# A minibinder against a carboxymuconolactone decarboxylase family protein

The target was a carboxymuconolactone decarboxylase family protein from Pseudomonadota, possibly a single domain of it. Its site combined largely hydrophobic helical surfaces with a loop near the C-terminus.

Target sequence: MESAQRMGEYLRYRSAIGTRLSEIAILVTAREWDQQVEWAIHAPIAERSGIEPGIVAAIAQRRKSPAMLVDEALVYDFCVELHRSKRVSDVTYANALALFGEKGVVDLMGINGYYTFLAMVMNAAQTPAPASTAAPLPE

The starting design was an 88-residue minibinder that met this site with three helices.

Starting sequence: QSKLEQYIEMLLERAEDGEFSENDDRILAFLALADRLERDAEANGETQEQLQERFKQLFEAFKSLMEFFGGDDGDDFDFDALEDFWFQ

All structures and binding effects described here were computed rather than measured. Each variant was built on the best design so far, the current lead, and compared with it. Edits always refer to the binder.

## Helix 2 and the preceding loop

The D25S/L33A/R39E variant was predicted to bind more weakly than the starting design. Binder Asp25 had hydrogen-bonded to target His42 and Tyr115, and the shorter serine made neither bond. Ala33 gave up leucine's packing on target Val121, while Glu39 lost arginine's bond to the target's Ala125 backbone. Any of these losses could have mattered.

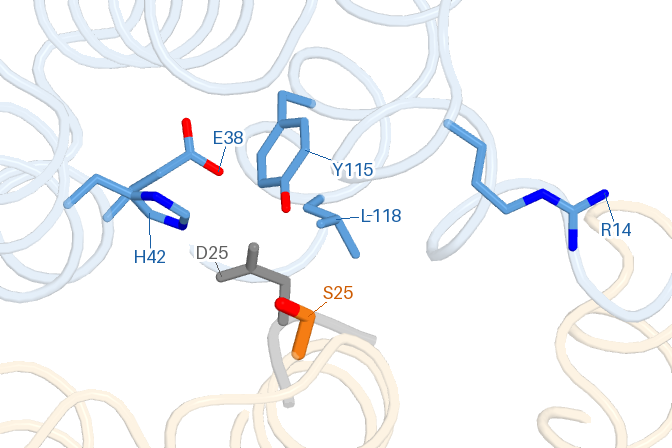
D25S near target His42, Tyr115 and Leu118, with the old side chain gray, the new one orange and target residues blue. Dashes in these pictures mark polar contacts in a single prediction; the description keeps to bonds found in a majority of the models.

F20H/A32S/D73S improved modelled binding and became the current lead. Binder Ser32 kept alanine's packing on target Met122, and its hydroxyl added a hydrogen bond to target Thr127, a plausible source of the gain. His20 stayed on target Ile41 and Ile45 but left His42, and position 73 made no lasting contact before or after. Elsewhere, binder Leu4 reached target Pro128, and binder Arg39 bonded to target Gln126.

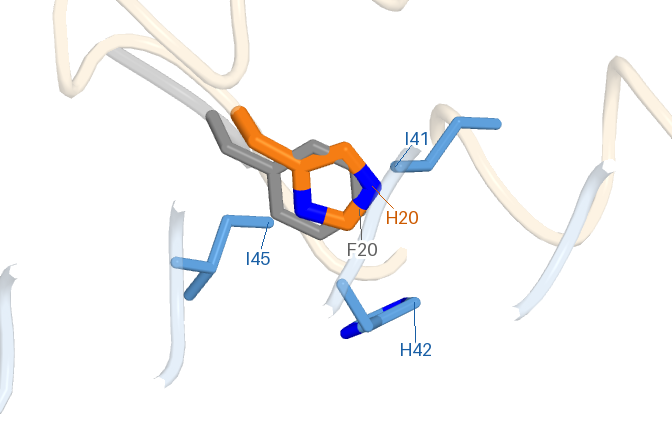
F20H beside target Ile41, His42 and Ile45.

## Helix 1 and the edges of the site

For L12F/D17E/R26K, the prediction was worse binding. Binder Phe12 kept leucine's partners, target Ala40, Ile41 and Pro130, and added Thr133. However, binder Glu9 lost its bond to target Ser132 and binder Ala15 left target Ile41, suggesting that the larger ring unsettled helix 1. Lys26 lost arginine's packing on target Tyr114, while position 17 still only grazed target Arg48.

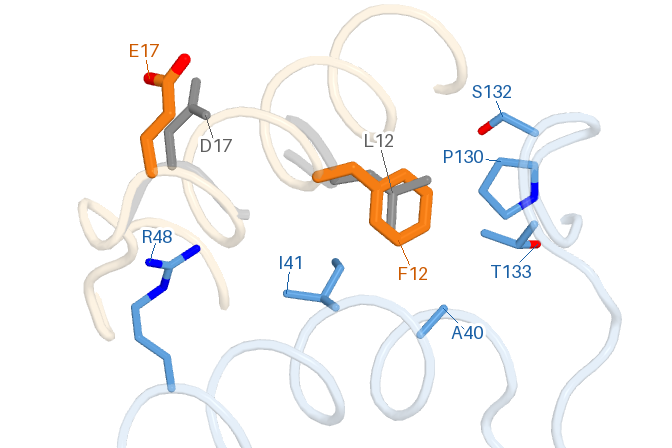
L12F and D17E with target Ala40, Ile41, Arg48 and Pro130.

I read E5F/R36H/F69L as a predicted loss for binding. Binder His36 stayed against target Ala125 without arginine's bond to the Ala124 backbone. Leu69 still packed on target Phe117 but lost a backbone hydrogen bond to target Gly8. The variant did gain Phe5 packing on target Pro128 and a salt bridge from binder Asp76 to target Arg6, apparently too little to compensate.

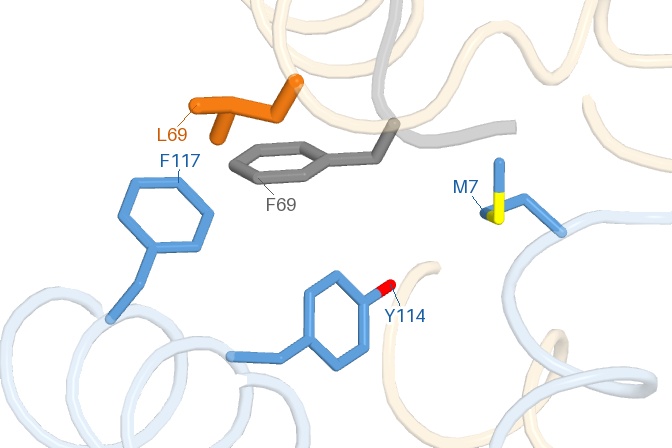
F69L near target Met7, Tyr114 and Phe117.

## Around binder Asp25

For the D25R/A29F/R36K variant, binding was expected to be far weaker than the current lead's. The complex could not be modelled reliably, so its contacts were unknown. Arginine may have been too long and wrongly charged for the place of Asp25, and phenylalanine may have crowded target Val121, where the small binder Ala29 had fitted.

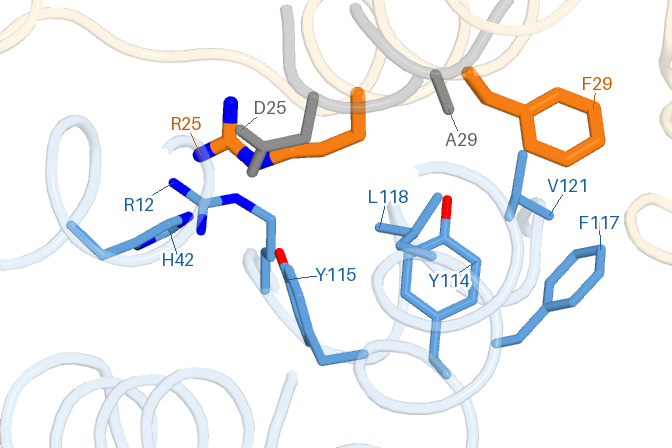
D25R and A29F with target His42, Tyr115, Leu118 and Val121.

E9R/D25E/L28S was likely a far poorer binder than the current lead. Binder Glu25 kept the hydrogen bond to target His42 but not the one to Tyr115, and Arg9 lost glutamate's bond to target Ser132. Ser28 only brushed target Val37 and Met122, where leucine had packed. A small polar group probably left this hydrophobic patch poorly filled.

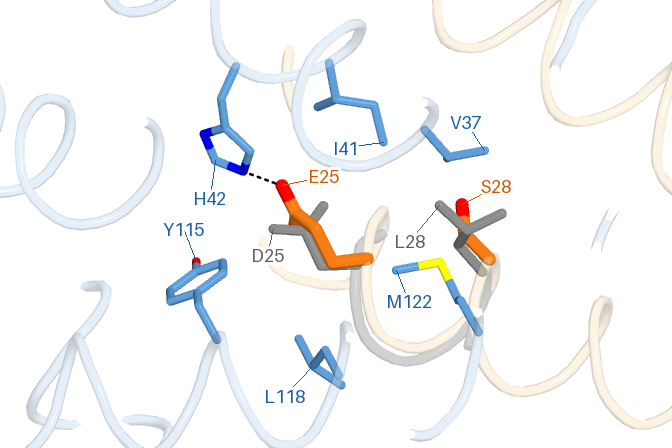
D25E and L28S among target Val37, Ile41, His42, Tyr115 and Met122.

## Contacts with the target's C-terminal loop

Set against the current lead, I8D/E9Q/E16W was predicted to bind more weakly. Binder Asp8 kept isoleucine's contact with target Pro130 but lost Val37, placing a charge where a hydrophobic group had sat. Gln9 no longer hydrogen-bonded to target Ser132. Despite its size, Trp16 only reproduced glutamate's packing on target Pro44 and backbone bond to Arg48.

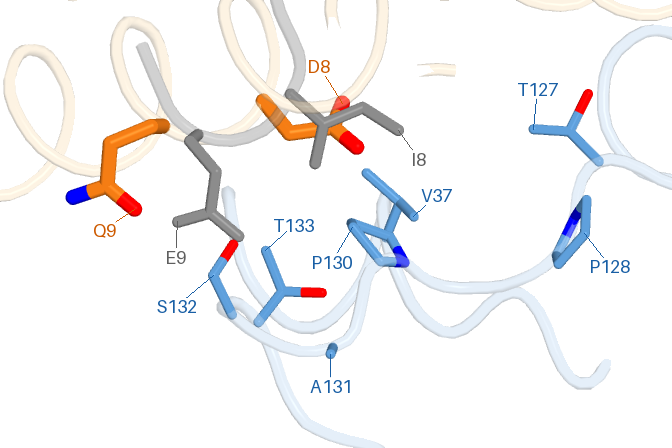
I8D and E9Q near target Val37, Pro130 and Ser132.

S32H/F69Y/G70D made modelled binding worse. Binder His32 stayed on target Met122 but lost serine's bond to Thr127, perhaps because the ring was too large for that spot. Tyr69 packed on target Tyr114 instead of Phe117 and lost the backbone bond to Gly8. Position 70 made only glancing contacts as either residue.

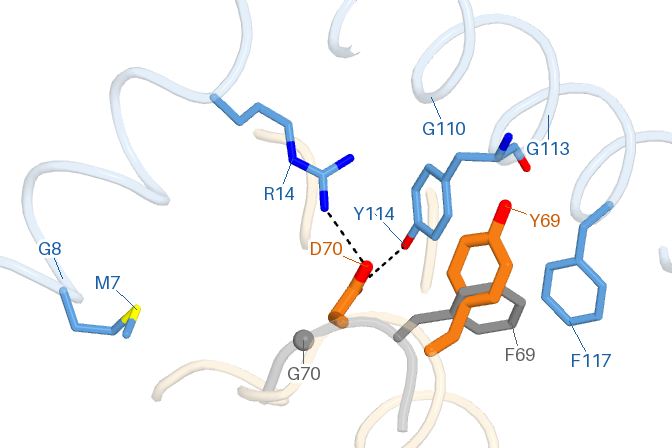
G70D and F69Y near target Gly8, Tyr114 and Phe117.

The forecast for E9F/L12F/D25E was poorer binding. The binder shifted on the site, with Phe9 losing the bond to target Ser132 and Phe12 keeping only target Ala40 of leucine's partners. Glu25 bonded to both target His42 and Tyr115, but its longer side chain came close to target Glu38, where like charges would repel.

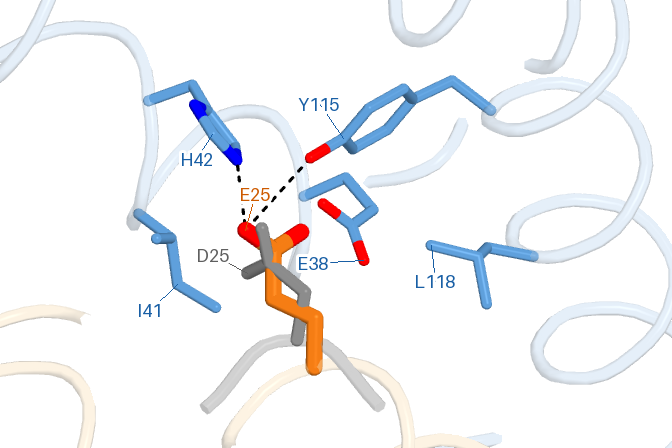
D25E with target Glu38, His42 and Tyr115.

## Both ends of helix 2

E22R/L28H/R36Q amounted to a large predicted loss. Binder Glu22 had formed a salt bridge with target Arg14, which the charge reversal removed. His28 kept leucine's contacts with target Val37 and Met122, though its polar ring probably suited them less. Gln36 lost the bond to the target's Ala124 backbone. The binder also moved, and helix 1 lost contacts with the target's C-terminal loop.

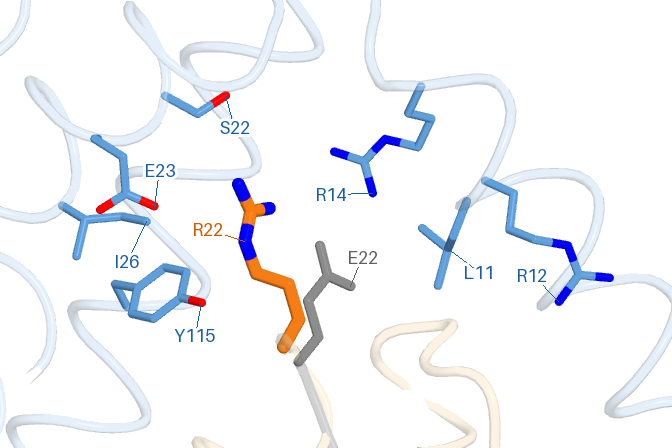
E22R near target Arg14, Ser22 and Tyr115.

For L4V/H20P/S32A, we would expect weaker binding than the current lead's. Binder Ala32 still packed on target Met122 and Thr127 but had no hydroxyl to bond with. Pro20 kept target Ile45 and lost Ile41, while Val4 stayed on target Pro128. The result fitted a useful role for Ser32 without isolating it.

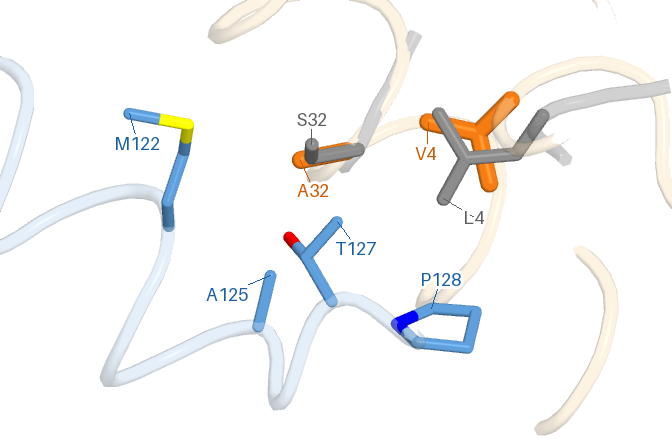
S32A and L4V with target Met122, Thr127 and Pro128.

E5N/E22D/R36K was likely on par with the current lead, and was not carried forward. Binder Asp22 traded the salt bridge with target Arg14 for a bond to the target's Glu9 backbone. Lys36 packed on target Ala125 without bonding to Ala124, and position 5 remained peripheral. Neither lost interaction appeared essential, which made R36K an unlikely sole cause of the large drop with D25R/A29F/R36K.

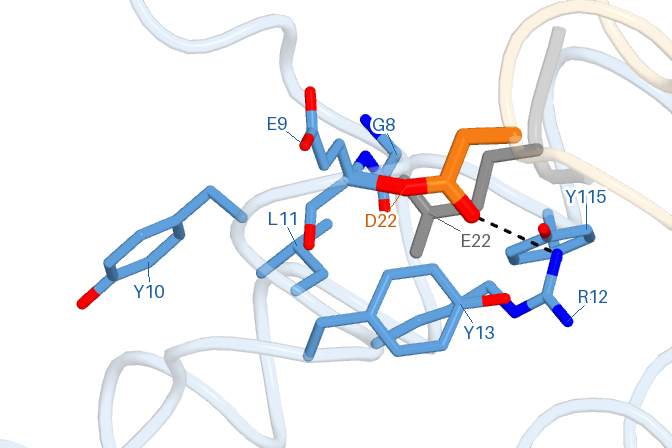
E22D near target Gly8, Glu9 and Tyr10.

## The rim of the interface

The L11A/E16A/D72P variant was predicted to bind more tightly and became the current lead. Both alanines gave up packing, binder Leu11's on target Ile41 and binder Glu16's on target Pro44, though the backbone bond from position 16 to target Arg48 survived. Pro72 only grazed target Ala4. Binder Leu28 left target Met122 for Ile41, and binder Asp25 and Phe62 gained packing on target His42 and Val121, respectively. Trimming may have let the helices settle, but the edited residues' own contacts did not explain the gain.

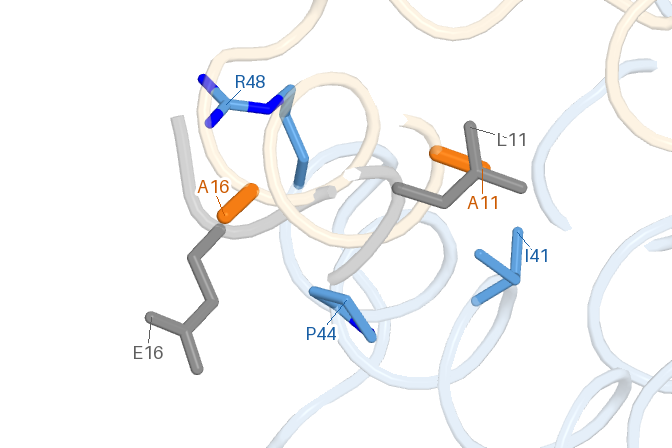
E16A and L11A beside target Ile41, Pro44 and Arg48.

E22P/L65I/G71V improved modelled binding and was adopted as the current lead. In the preceding lead, binder Glu22 had packed on target Gly8 and Tyr114 and hydrogen-bonded to the latter. Pro22 packed on target Tyr10 instead, at the start of helix 2, where proline is often comfortable. Val71 packed on target Tyr114, where glycine had made no lasting contact, and Ile65 kept leucine's place on target Phe117. Added hydrophobic contact with the tyrosines was a plausible explanation.

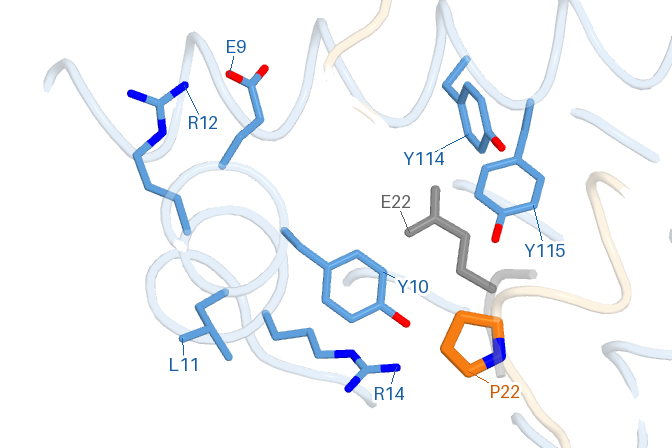
E22P near target Tyr10, Arg14 and Tyr114.

For D17E/G18Y/R36S, the prediction was essentially no change, and the current lead stood. Binder positions 17 and 18 only skimmed target Arg48 before and after. Ser36 lost arginine's bond to target Ala124 and most of its contact with Ala125, while binder Ile8 gained target Pro128. Again, Arg36 appeared dispensable.

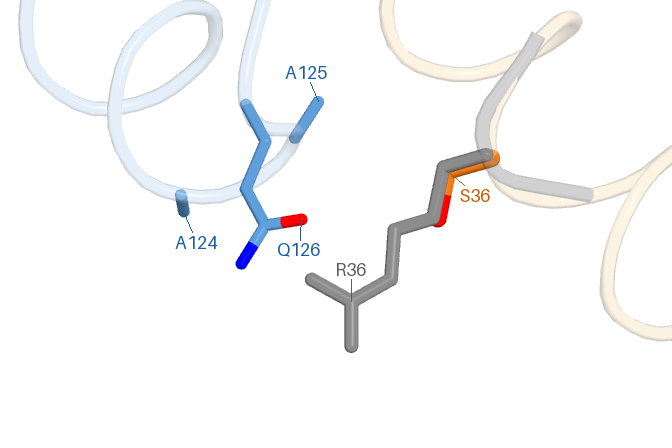
R36S beside target Ala124, Ala125 and Gln126.

I read D17N/L33F/G74S as a predicted loss for binding. Binder Phe33 packed on target Val121 as leucine had, Asn17 still only grazed target Arg48, and Ser74 brushed target Ser3. The contacts offered no clear explanation.

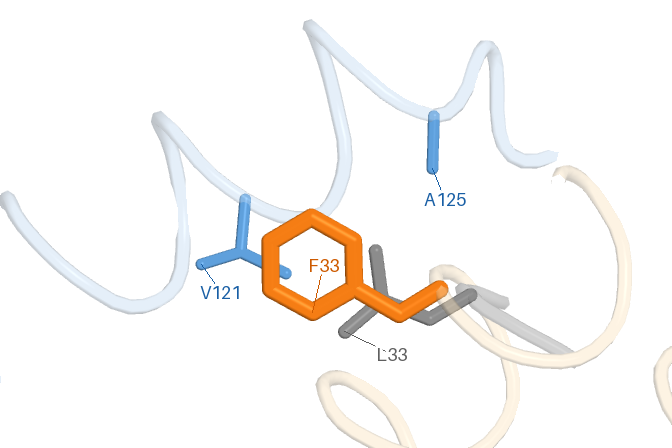
L33F with target Val121 and Ala125.

## The complex and the target's preferences

The best design carried F20H/A32S/D73S, L11A/E16A/D72P and E22P/L65I/G71V. It was predicted to bind far better than the starting design, with a confidently modelled interface.

Final sequence: QSKLEQYIEMALERAADGEHSPNDDRILAFLSLADRLERDAEANGETQEQLQERFKQLFEAFKSIMEFFGVPSGDDFDFDALEDFWFQ

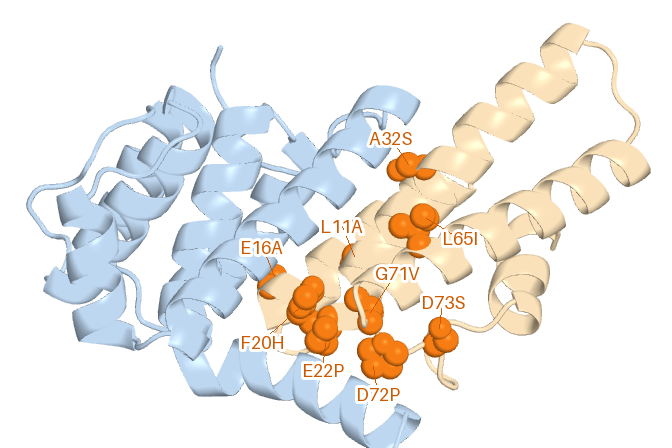
The final complex, with the target pale blue, the binder pale orange and side chains that differ from the start as orange spheres.

Because edits always came in groups, preferences at single positions remained inferences. The predictions favored aliphatic binder side chains at Ile8, Leu12, Ala15 and Leu28 over the target's Val37, Ala40, Ile41 and Ile45 patch, with Ala29 and Leu33 on target Val121. Binder Phe62, Ile65, Met66, Phe69 and Val71 gave hydrophobic cover to target Phe117 and Tyr114, and binder Pro22 rested on target Tyr10.

The favored polar contacts were binder Asp25 to target His42 and Tyr115, binder Glu9 to target Ser132, and binder Ser32 to target Thr127. Every variant that replaced one of these binder residues had poorer predicted binding. Binder position 36 was more forgiving, and alanine sufficed at 11 and 16. The predictions argued against polar groups at binder positions 8 and 28, rings at 12, 29, 32 and 33, positive charge at 22, and anything longer than aspartate at 25.